The target is an anti-sigma factor antagonist from Streptomyces.

Target sequence: MARETAGPARNSHRPAVTDQPSPTSRHPATEPDERGPISVPPSYEPLHVEIVSLRDHVLVRVRGELDCDTGPDLFATLAPLAHHRVELDFSQVHFMDSTGLNILRSQRRASRQAGGDLCLRLYTPPVRRVLDVTRTFDYLTAPCDA

Starting minibinder sequence: SRSELKAFLRLLNALLDEFEDEDSEAAKEVKRVLEDGYAELNEELANPDSSDPEQRELVRRVFAEVEAALKKYQ

Predicted structure:
């Protein structure tokens, strides 16, 4: 059966504080905060990208967070598609900031110059908010022409 | 720092989600304060000349404005 354990990462459901159990035994003490070569808990959700080639266009589904740390990965995926008609599905993107938005804006411009296009078809309230405050909603959600 | 700005954006997003379906005039005022702060934080994130002291001061000011708006709403 499953092993344990992923170790002391029984940082069960709750993010924040550590509810440290009283160490009443010494077996294998697990000190989550002063451990050896440890994996650091991620502070950001990684970016995942799925590409679906359809008859008339490419659908790109993105999940996770888009910012200056993850944006280069998205750019690396989108740049080879610049000559295609690309529709972005951000329905699973639950955080985006202005640095992430700048990557989308730059890619749409580059795709149009390469003979393709790219538009944002689906999005979440956090994504919509950054589009609204930067006044890029109409630009990025306008349908692809190509 | 940039991490502090992003953490505060996540907080503002959560607050805006809480008020998304509220249409009262009191809720609209809270939303306006939240949206103004959200815009300022995003503008600061895009500013290449932004410094840590400037970012902390912005966070402090926006936090105070949001806190005051929430207190009036209650």

All structures and outcomes here are model predictions, untested by experiment.

Round 1 introduces R10K and D52R into the starting binder, and predicted binding is improved. Lys10, in the first helix, keeps the arginine's salt bridge to target Glu65 and its packing against target Phe95. Position 52, in the third helix, has no lasting contact before or after. The binder shifts: its Lys6 trades target Asp69 for Glu65, and its Tyr38 loses a hydrogen bond to the backbone of target Pro126. Neither substitution can be credited alone, and both enter the reference, the best design so far.

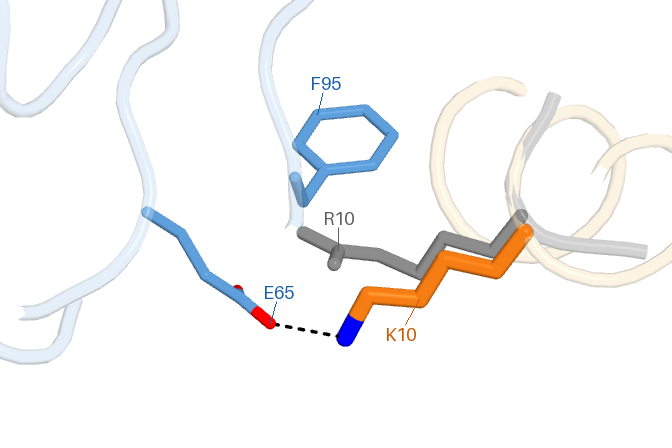
R10K beside target Glu65 and Phe95, with the old binder laid onto the new pose, the old side chain gray, the new one orange and target residues blue. Throughout, dashed lines are the polar contacts of just the one model drawn; the discussion ignores those that don't recur across predictions.

Round 2 pairs D17E with N42S. Predicted binding is greatly reduced, and no reliable pose emerges. In the reference, binder Asp17 forms a salt bridge with target Arg129, while Asn42, in the second helix, hydrogen-bonds with target Ser98. Glutamate is longer than aspartate and serine shorter than asparagine, so either could misplace a polar group.

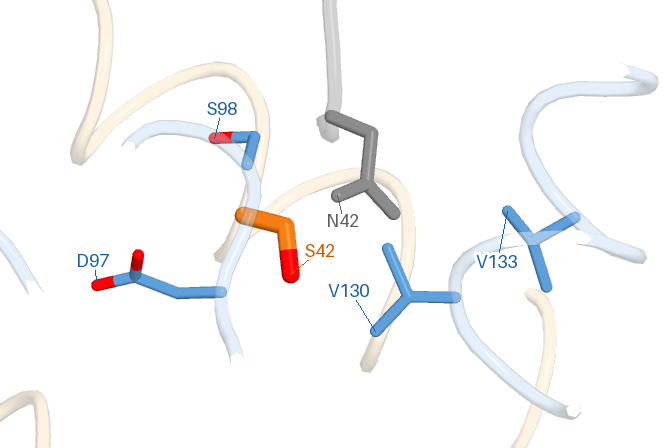
N42S with target Asp97, Ser98, Val130 and Val133.

With N13L and R52N in round 3, predicted binding is sharply reduced and the binder's placement becomes uncertain. Its Asn13 ordinarily rests on target Pro126 and hydrogen-bonds to Arg129. Leucine is similar in size but cannot make that bond, a plausible cost, though R52N may contribute.

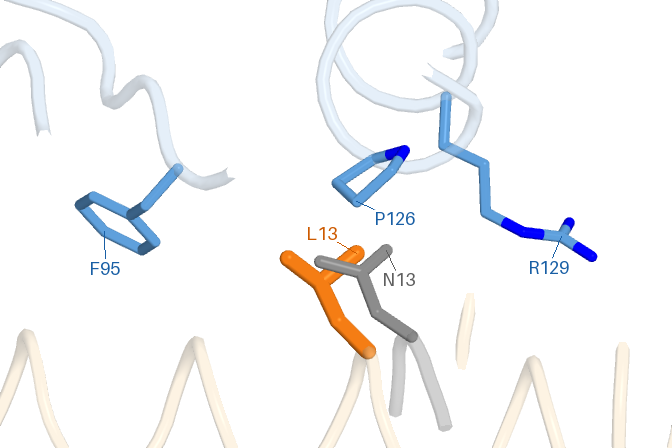
N13L with target Phe95, Pro126 and Arg129.

Round 4 tests L9M and R52H, which leave predicted binding much reduced. Binder Met9 lies against target Phe95 as leucine did, and His52 stays out of contact. Elsewhere, binder Lys6 stops packing against target Glu65, Tyr38 loses target Val133, and Asn42 rearranges its hydrogen bonding to target Ser98. These modest changes do not readily explain so large a drop.

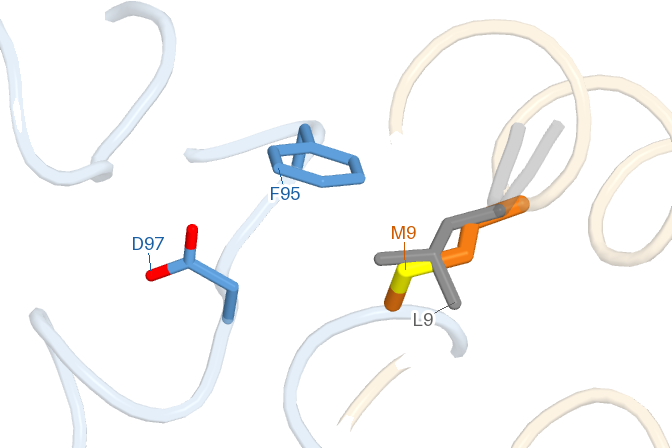
L9M with target Phe95 and Asp97.

In round 5, K10I and R52Q greatly reduce predicted binding. No dependable pose remains. Isoleucine lacks the charge with which binder Lys10 pairs with target Glu65, so hydrophobic bulk beside Phe95 may not be enough.

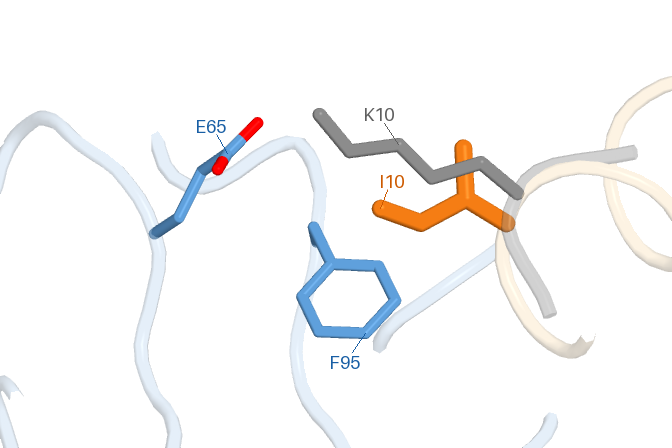
K10I laid onto the reference pose, with target Glu65 and Phe95.

Round 6 combines E4Y and K10M, and predicted binding is strongly reduced, with the complex left unresolved. Binder Glu4 has no persistent target contact to lose. Methionine resembles the flexible stem of lysine without its charged tip, again suggesting that the bridge to target Glu65 matters.

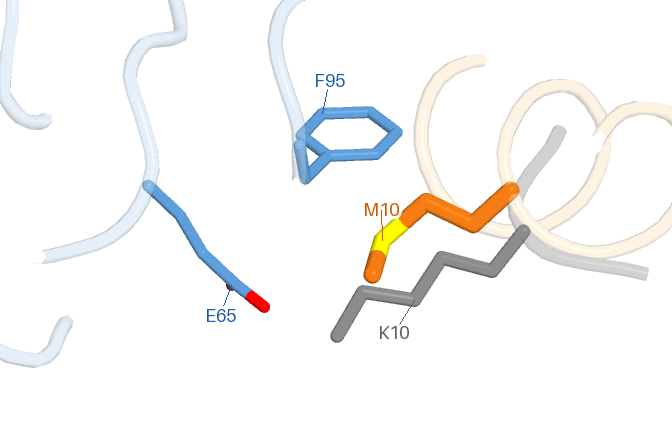
K10M laid onto the reference pose, with target Glu65 and Phe95.

Y38L and R52E, in round 7, leave predicted binding essentially unchanged. Binder Tyr38 spans target Arg129, Val130 and Val133, whereas the smaller leucine retains only Arg129. Glu52 makes no stable contact, and as the pose moves, binder Lys6 ceases to pack against target Glu65. The aromatic ring appears dispensable, but the reference stays as it is.

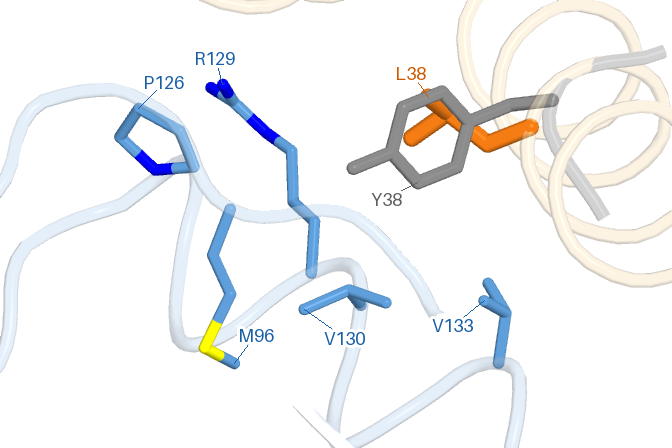
Y38L with target Met96, Pro126, Arg129, Val130 and Val133.

Round 8 brings L9F and L45F, and predicted binding is reduced. Binder Phe9 still meets target Phe95, but Phe45, in the second helix, loses leucine's contact with target Asp97. In the shifted pose, binder Asn42 gives up hydrogen bonding to target Ser98 and leans on Val133, while Tyr38 loses target Val130. The larger rings may keep the helices from seating as before.

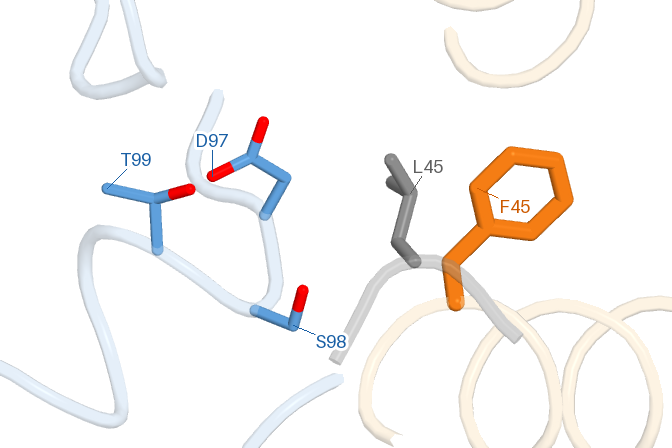
L45F with target Asp97, Ser98 and Thr99.

Round 9 combines Y38L with L45V. Predicted binding is greatly improved. Binder Leu38 again keeps only target Arg129, while Val45 preserves the contact with target Asp97 and adds Thr99. A compact, branched side chain may fit this spot better. The contrast with round 7 points toward L45V, although that round also altered position 52, so the effect is not isolated. Both substitutions join the reference.

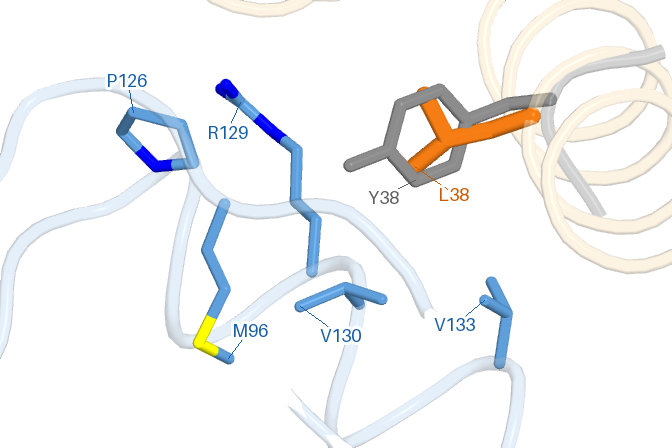
Y38L with target Met96, Pro126, Arg129, Val130 and Val133.

For K6E and L16N in round 10, predicted binding is severely reduced, and no convincing pose is found. Binder Lys6 normally bridges target Glu65 and Asp67 and lies against Phe95, so a glutamate there would probably be repelled. Asparagine at position 16 also replaces the nonpolar surface that leucine presents to target Arg129.

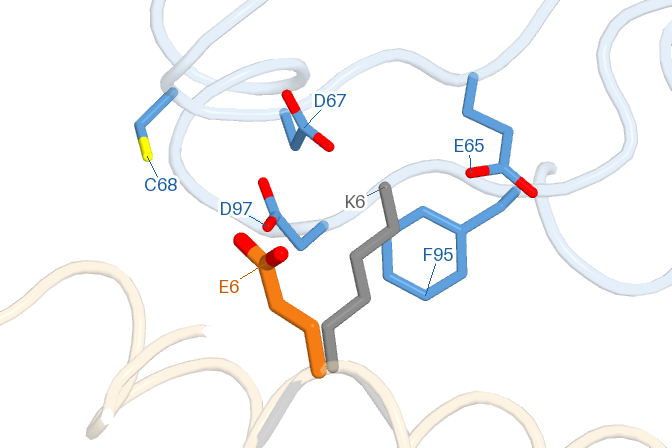
K6E laid onto the reference pose, with target Glu65, Asp67, Cys68, Phe95 and Asp97.

Round 11 makes R2M and K6M, and predicted binding is heavily reduced. The binder has no well-defined placement. In the reference, Arg2, in a loop at its start, touches target Cys68. Both substitutions remove positive charge near an acidic part of the target, and Met6 cannot bridge target Glu65 or Asp67. Merely avoiding repulsion may be insufficient.

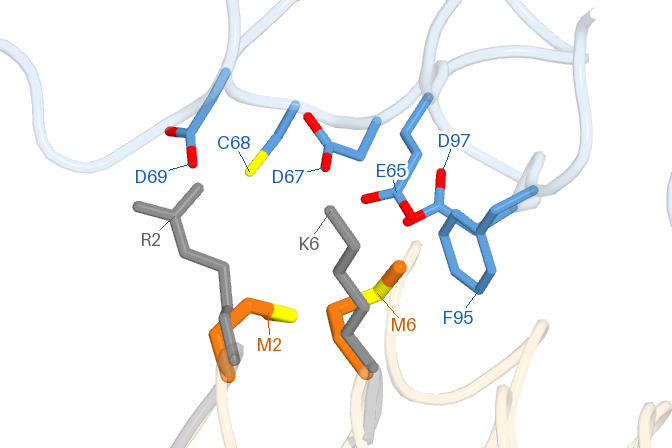
K6M and R2M laid onto the reference pose, with target Glu65, Asp67, Cys68, Asp69, Phe95 and Asp97.

In round 12, K10L and N42E markedly reduce predicted binding, leaving no trustworthy pose. Leucine forfeits binder Lys10's bridge to target Glu65. Glutamate lacks the side-chain hydrogen-bond donor that Asn42 offers target Ser98, and it brings negative charge near Asp97. Either change could be responsible.

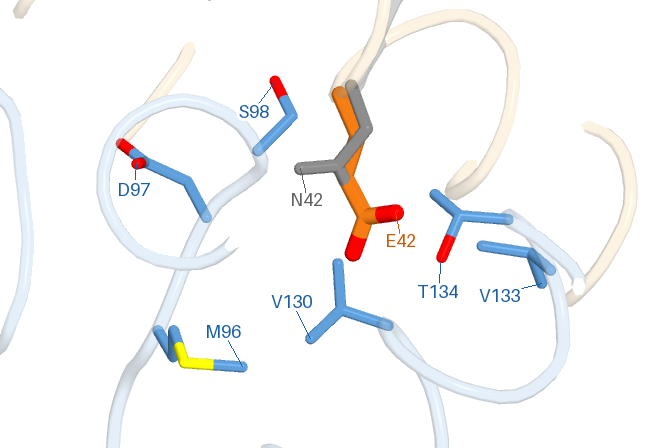
N42E laid onto the reference pose, with target Met96, Asp97, Ser98, Val130, Val133 and Thr134.

Round 13 joins R2M to V45A, with greatly reduced predicted binding. Binder Met2 only grazes target Cys68, against which arginine packed, and Ala45 loses valine's contacts with target Asp97 and Thr99. Alanine is probably too short to reach them, though the loss of Arg2 may matter as well.

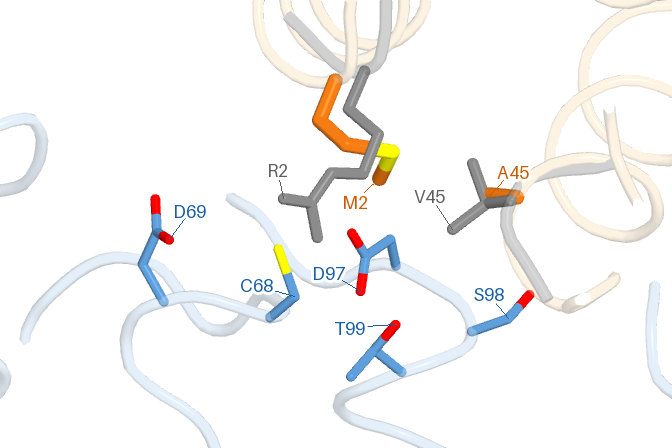
V45A and R2M with target Cys68, Asp69, Asp97, Ser98 and Thr99.

D17E and A46K follow in round 14. Predicted binding is much reduced, and the pose is indeterminate. Binder Ala46 just brushes target Ser98 and Asn102, where lysine might crowd the interface. D17E has now accompanied a large drop with different partners, hinting that the bridge to target Arg129 depends on length as well as charge.

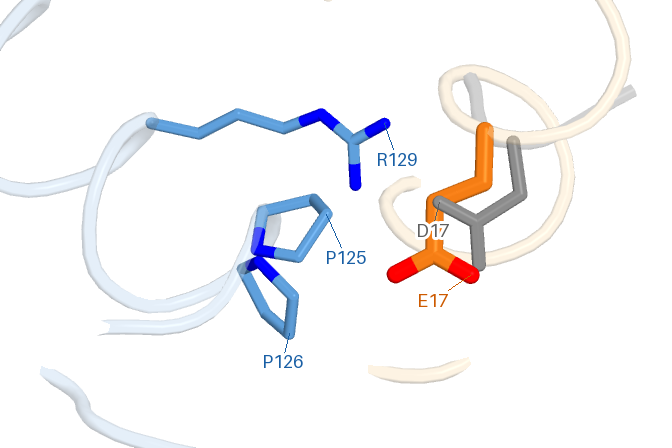
D17E laid onto the reference pose, with target Pro125, Pro126 and Arg129.

Round 15 introduces F8A and A39L, and predicted binding is improved. Binder position 8 makes no sustained target contact with either residue. Leu39 meets target Val133 as alanine did, but offers more nonpolar surface. Binder Glu35 and Leu38 now also pack against that valine, and Lys6 against target Asp67. Fuller burial of Val133 is a likely explanation, although F8A could act indirectly. Both substitutions pass into the reference.

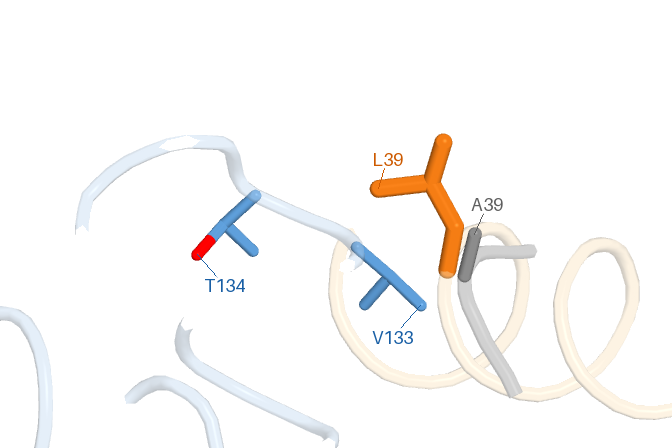
A39L with target Val133 and Thr134.

With L9M and L16F in round 16, predicted binding is about unchanged. Binder Met9 adds target Asp97 to its contact with Phe95, and Phe16 lies against target Arg129 as leucine did. The pose shifts, bringing binder Leu38 onto target Val130 but breaking the salt bridge from binder Glu20 to Arg129. Gains and losses may cancel, and the reference is retained.

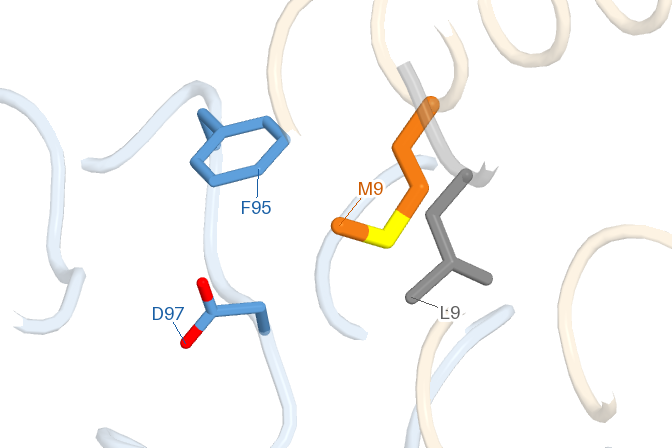
L9M with target Phe95 and Asp97.

Round 17 tests D17Y and L38I, giving reduced predicted binding. Binder Tyr17 loses aspartate's salt bridge and scarcely reaches target Arg129. Ile38, branched nearer the backbone than leucine, only skims target Arg129 and Val133. The binder moves, and its Asn13 no longer hydrogen-bonds to Arg129. A looser hold on this arginine probably underlies the decline.

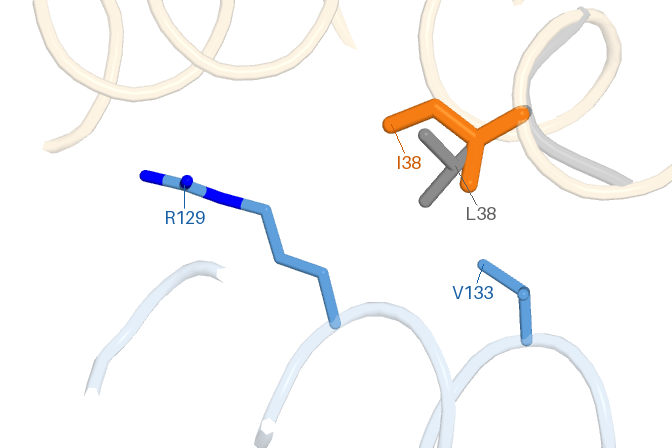
L38I with target Arg129 and Val133, the old binder laid onto the new pose.

The best design overall is the reference from round 15, carrying F8A, R10K, Y38L, A39L, L45V and D52R. Its interface is modelled with confidence, and its predicted binding is greatly improved over the start.

Final sequence: SRSELKAALKLLNALLDEFEDEDSEAAKEVKRVLEDGLLELNEEVANPDSSRPEQRELVRRVFAEVEAALKKYQ

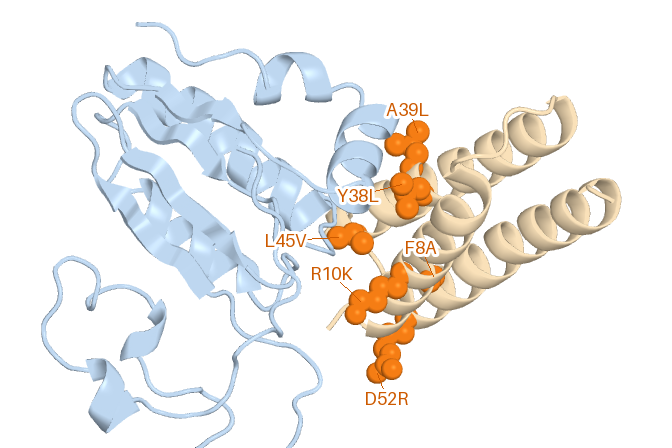
The whole final complex, with the target pale blue, the binder pale orange and side chains that differ from the start as orange spheres.

Since substitutions always come in pairs, preferences at single positions remain inferences. Against the target's loops, the predictions favor long, positive side chains at binder positions 6 and 10, pairing with target Glu65 and Asp67 while their stems join binder Leu9 on target Phe95. Around target Arg129, they favor a hydrogen-bonding asparagine at binder position 13, a nonpolar residue at 16 and a short aspartate at 17, supported by binder Glu20.

On the binder's second helix, the predictions favor leucines at 38 and 39 against target Val133, asparagine at 42 to hydrogen-bond with target Ser98, and a compact valine at 45 against target Asp97. They disfavor designs that remove positive charge at binder positions 2, 6 or 10, replace Asn13, Asp17 or Asn42, or put a side chain as large as phenylalanine or as small as alanine at 45.